The surface covered by the binder was a patch of helices and loops, where a tryptophan, a histidine and several tyrosines lay among charged side chains. It belonged to a bacterial protein of the gamma-glutamylcyclotransferase family, and the binder was a nanobody.

The target sequence: MSVIFMNFKLVLFMAKFERVFVYGSLRKGASNAHRMAKANFLCKAMVAGELYQVSWYPGLVLNGASPVIGEVYEVPRKLMDDLDAYEGSEYRRLRRMVTDSGGAQHEVWIYEFIADAKNLQKNPEWRLDGG

The starting nanobody: QVQLVESGGGSVQAGGSLRLSCAASGYTLSDLDVGWFRQAPGKEREGVAALDGKYNRTYYADSVKGRFTVSLDNAKNTVYLQMNSLKPEDTALYYCAAVKTSGKRPLRPSSYAYWGQGTQVTVSA

Every structure and effect described here came from computation, and none from experiment. Residues were numbered sequentially along each chain, without an antibody scheme. Each step made replacements in the reference, the best design so far, and was compared with it.

We began in CDR3 with G103R and K104Y. G103 only grazed the target's Y86. K104 lay against the target's W56, Y57, Y86 and E87, with a salt bridge to E87 and hydrogen bonds to Y91 and, through backbone, to W56. The variant ranked far worse, and no reliable pose emerged. Tyrosine could not reproduce lysine's charge pairing, and arginine may have crowded the loop.

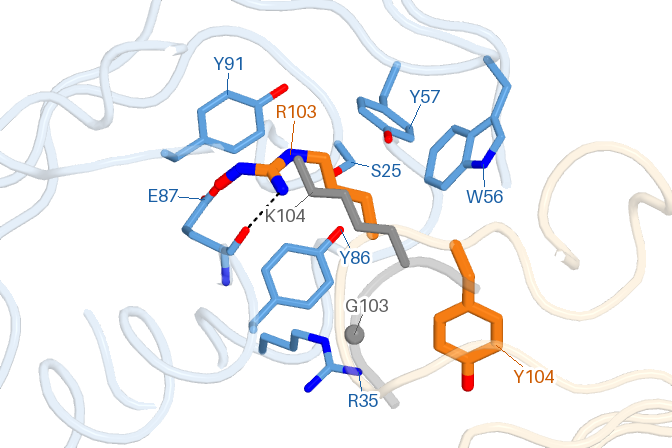
K104Y and G103R near target W56, Y57, Y86, E87 and Y91, with old side chains gray, new ones orange and target residues blue. Here and below, any dashes link polar atoms that lie close in one sampled model; the text counts only contacts that most of the models share.

Next came Y55M in CDR2 and R105K in CDR3. Y55 rested on the target's H34 and R35, while R105 hydrogen-bonded to the target's Y57. This pair came out far behind in the prediction and could not be placed with confidence. Since lysine kept the charge, the missing aromatic ring was a plausible cause.

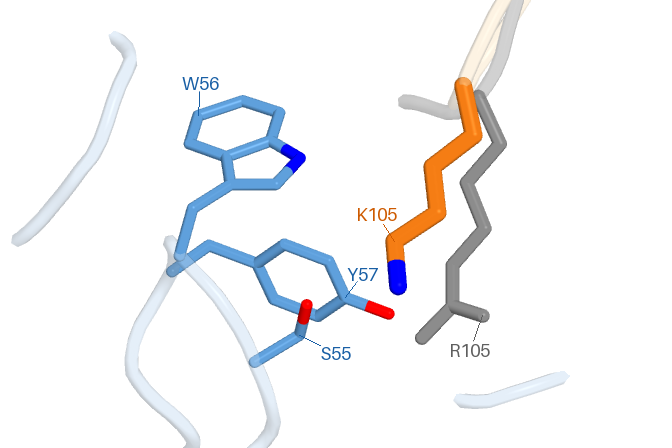
R105K, laid onto the earlier pose, near target S55, W56 and Y57.

D52N and Y55F were subtler replacements, both in CDR2. D52 formed a salt bridge with the target's R35, which Y55 also touched, along with H34. The predicted effect was negative, and the pose was uncertain. Asparagine gave up the charge and phenylalanine the hydroxyl, so keeping the rough shapes was apparently not enough.

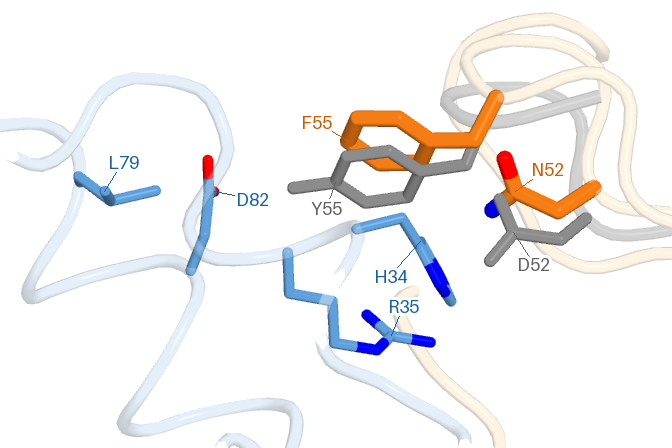
Y55F and D52N, laid onto the earlier pose, near target H34, R35 and D82.

D52N was then combined with G103A, changing the partner of the target's R35 and the glycine beside its Y86. The design ranked far lower, without a dependable pose. Both variants carrying D52N had now fallen behind, suggesting that a negative charge near R35 mattered, though neither isolated it.

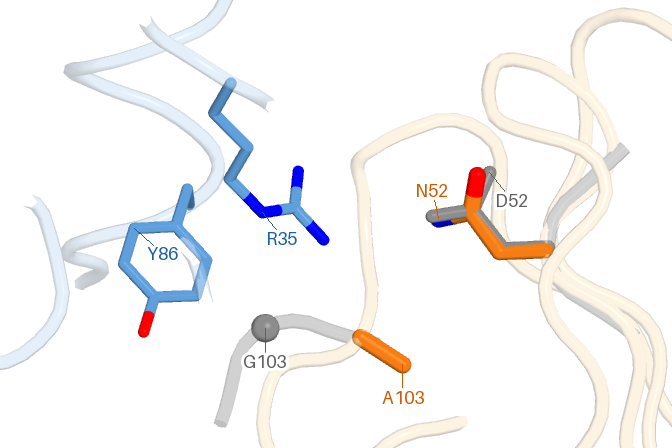
D52N and G103A, laid onto the earlier pose, near target R35 and Y86.

The following step made Y55L, at the ring lying on the target's H34 and R35, and T101G, at a CDR3 threonine touching the target's A85. Together they were predicted to diminish binding greatly. No convincing pose was found. Leucine lacked a flat face and glycine any side chain, so both loops may have lost support.

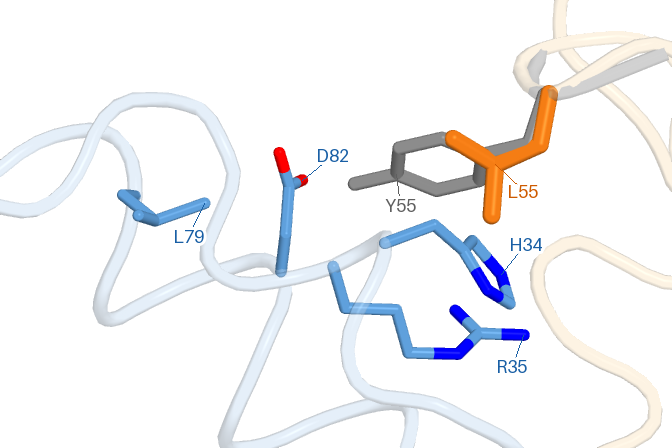
Y55L, laid onto the earlier pose, near target H34 and R35.

K54V and R57N changed two basic residues of CDR2. K54 formed a salt bridge with the target's D82, and R57 lay against the target's H34 and hydrogen-bonded to it. The result ranked far worse, with its placement unresolved. The shorter, neutral side chains perhaps surrendered these contacts without supplying others, and the starting design remained the reference.

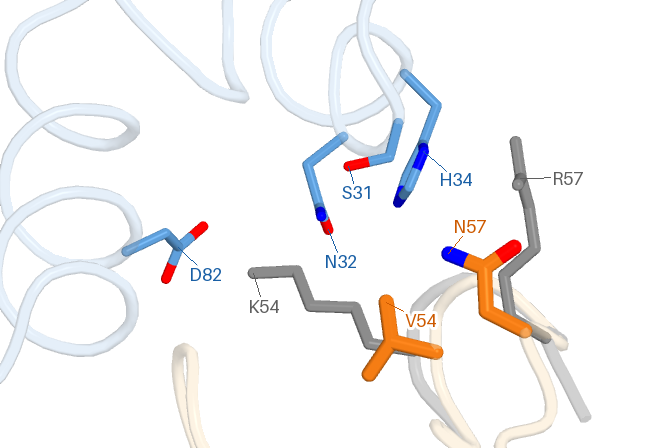
R57N and K54V near target S31, N32, H34 and D82.

Back in CDR3, T101D and R105G replaced the threonine on the target's A85 and the arginine bonded to its Y57. This design came out ahead in the prediction and became the reference. D101 still touched A85 and added a salt bridge to the target's R35, while G105 made no lasting contact. The new charge pair was the likeliest explanation, although glycine may also have relaxed the loop.

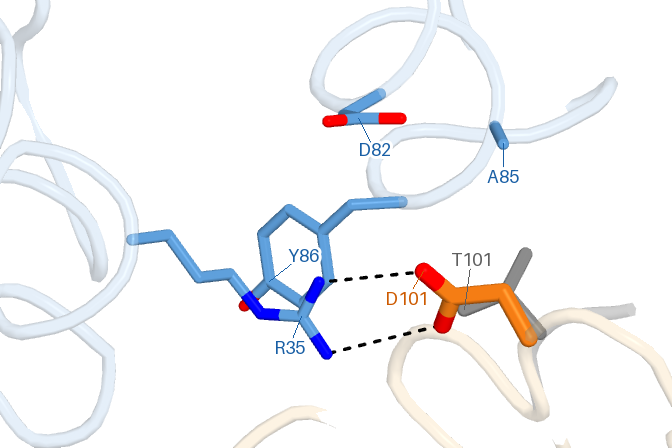
T101D near target R35, D82, A85 and Y86.

Then came R57V in CDR2 and P106V in CDR3. R57 had its packing and hydrogen bond with the target's H34, whereas P106 had no steady partner. The pair was predicted to boost binding greatly, and both replacements were carried forward. The nanobody shifted on the target. V106 settled against the target's W56, and V57 just brushed its S31. The binder's Y59 now packed on W56 and hydrogen-bonded to the target's N32, and K104 gained a backbone-to-backbone hydrogen bond with the target's Y86. The salt bridges of D52 and K54 disappeared, as did the contact of Y55 with R35. Burying more of the large tryptophan ring probably outweighed those losses, though the two valines could not be credited separately.

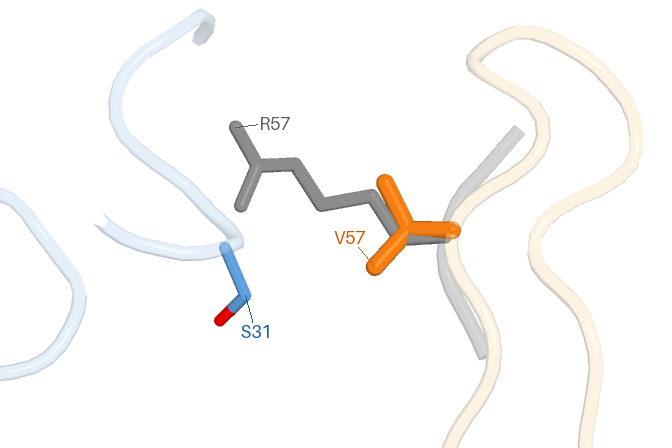
R57V near target S31, with the old binder laid onto the new pose.

V57Y and G105R enlarged two small residues, the valine barely reaching the target's S31 and the glycine with no steady contact. The predicted effect was strongly negative. Yet the new tyrosine and the binder's Y59 both packed on S31, R105 hydrogen-bonded to the target's S89, and K104 regained its backbone bond to the target's W56. The contacts did not explain this result.

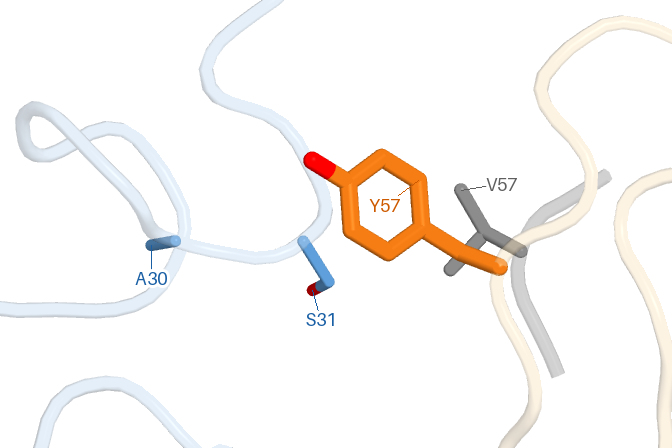
V57Y near target A30 and S31.

S102A and L107F both fell in CDR3, where S102 had no regular partner and L107 lay against the target's W56. The variant ranked higher and took over as the reference. A102 still made no steady contact, and F107 stayed on W56. A phenyl ring likely suited the tryptophan's flat surface better than leucine did, although alanine could have helped indirectly.

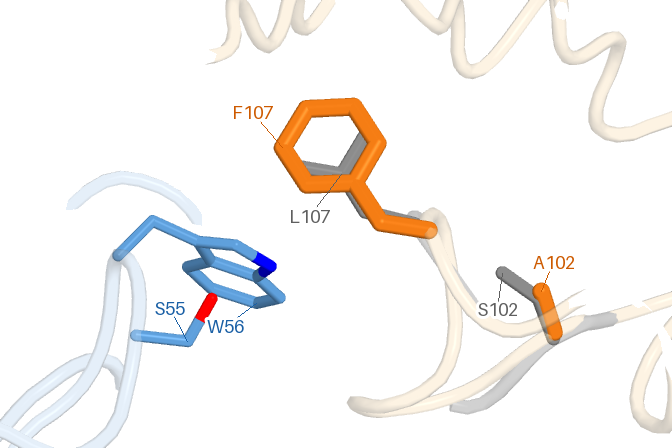
L107F and S102A near target S55 and W56.

V57Y returned, this time with A113D in CDR3. In this reference V57 packed on the target's S31, and A113 had no stable contact. The design ranked worse. The tyrosine also packed on S31, joined by the binder's Y59, while D113 found no partner. With both tyrosine variants behind, position 57 seemed to prefer a compact side chain, though the contacts showed no clear reason.

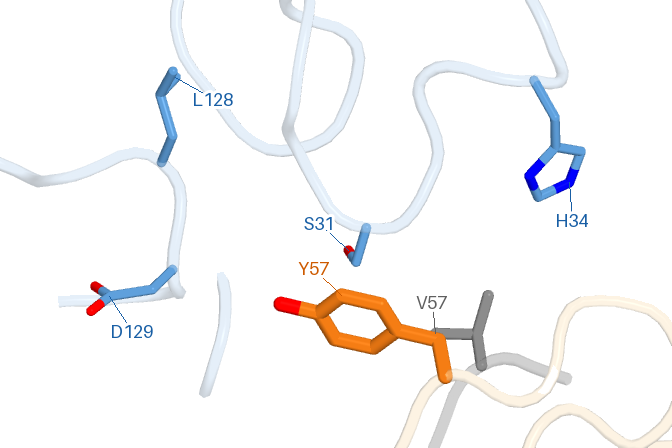
V57Y near target S31, H34, L128 and D129.

Y59T in CDR2 was paired with R108M in CDR3. Y59 hydrogen-bonded to the target's N32 and packed on its W56, while R108 had a hydrogen bond to the target's Y57 and a salt bridge to its E90. The pair came out behind in the prediction. T59 kept the contact with W56 but lost N32, and M108 only skimmed Y57 and E90. Threonine was probably too short for the hydrogen bond, and neutral methionine could not pair with a carboxylate.

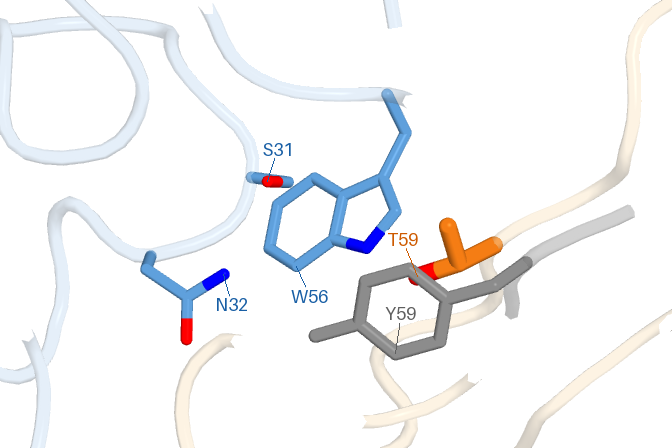
Y59T near target S31, N32 and W56.

Y55Q and D101S altered the ring on the target's H34 and the aspartate paired with its R35. They were predicted to diminish binding. Q55 still touched H34, but S101 made no steady contact, and the binder's V57 came away from the target's S31. The missing salt bridge was a likely cost, in keeping with the earlier gain when D101 arrived.

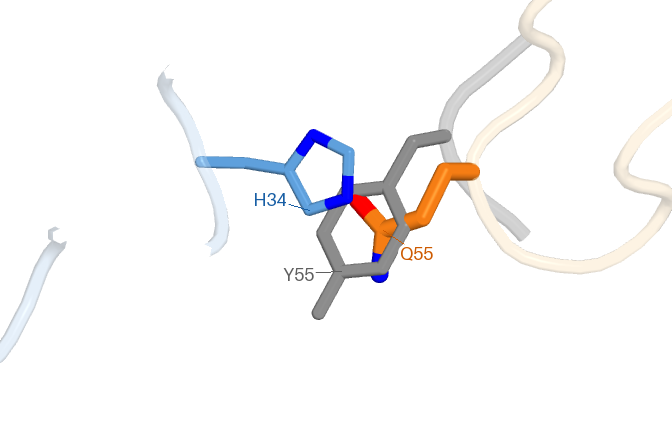
Y55Q near target H34.

Another step combined Y55E with G103A. Y55 lay on the target's H34, and G103 lightly touched the target's R35, W56 and Y86. This variant ranked lower. E55 kept the contact with H34 and A103 packed on Y86, but the neighboring K104 lost its backbone hydrogen bond with Y86. Even a methyl group may have pushed the loop out of position, although losing the ring at 55 could also have contributed.

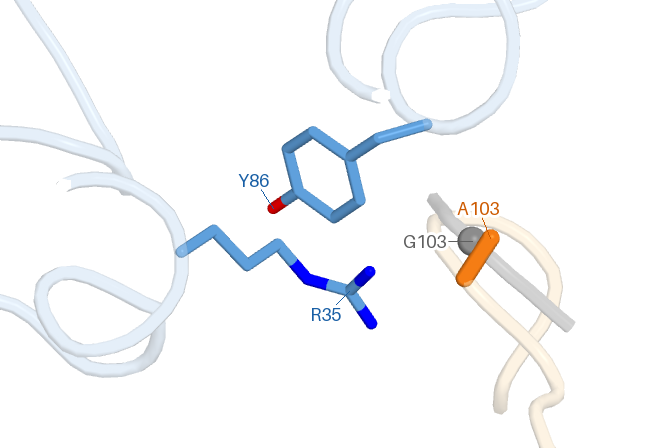
G103A near target R35 and Y86.

G103Y and F107P changed that same glycine, close to the target's R35, W56 and Y86, and the phenylalanine on W56. The predicted effect was large and negative, and no trustworthy pose remained. Tyrosine probably had too little room, while proline removed an aromatic contact and constrained the backbone.

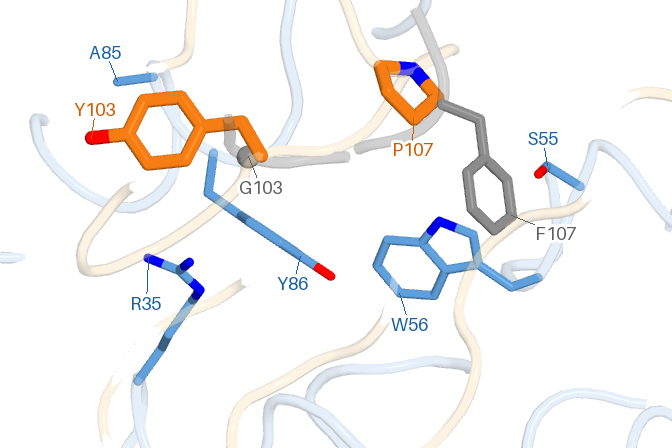
G103Y and F107P near target R35, W56 and Y86.

D52P and G103L replaced an aspartate that by now only grazed the target's H34 and, again, the glycine near its R35, W56 and Y86. The design came out far behind in the prediction, with no settled pose. Leucine, like the other side chains tried at 103, likely crowded the site, and proline may have distorted CDR2.

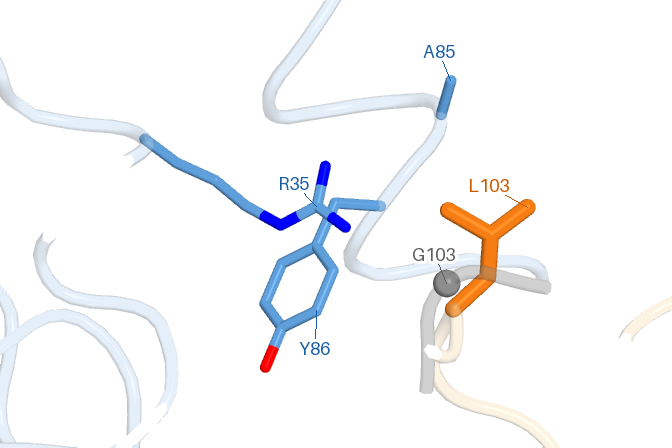
G103L near target R35, A85 and Y86.

The best design overall was thus the reference reached with S102A and L107F, which also carried T101D, R105G, R57V and P106V. It ranked far better than the start, and its interface was predicted with confidence.

Its sequence: QVQLVESGGGSVQAGGSLRLSCAASGYTLSDLDVGWFRQAPGKEREGVAALDGKYNVTYYADSVKGRFTVSLDNAKNTVYLQMNSLKPEDTALYYCAAVKDAGKGVFRPSSYAYWGQGTQVTVSA

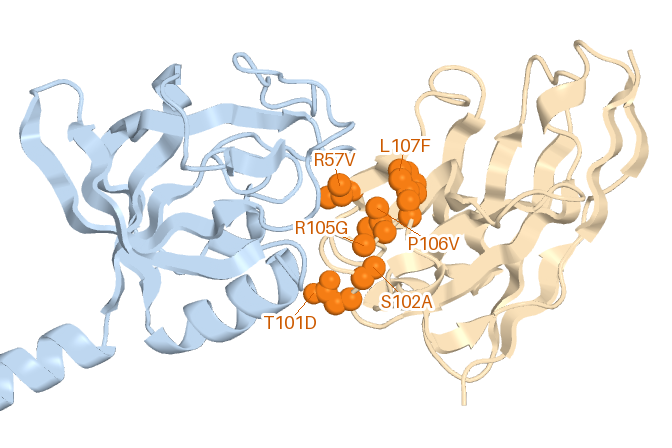
The whole final complex, with the target pale blue, the binder pale orange and side chains that differ from the start as orange spheres.

Taken together, the predictions favored an interface carried mainly by CDR3. At its center was the binder's K104, a long, positive side chain lying among the target's W56, Y57, Y86 and Y91 and pairing with E87. The target's W56 was best covered by hydrophobic and aromatic side chains, here V106, F107 and Y59, the last also reaching the target's N32. Complementary charges completed the fit, with an aspartate at 101 for the target's R35 and an arginine at 108 for its E90. In CDR2, the predictions favored a tyrosine at 55 against the target's H34 and a compact valine at 57 beside its S31.

With the caution that replacements always came in pairs, the predictions argued against any side chain at 103, a tyrosine at 57, an arginine restored at 105, and prolines at 52 or 107. They also argued against giving up Y55 or the charges at 101, 104 and 108.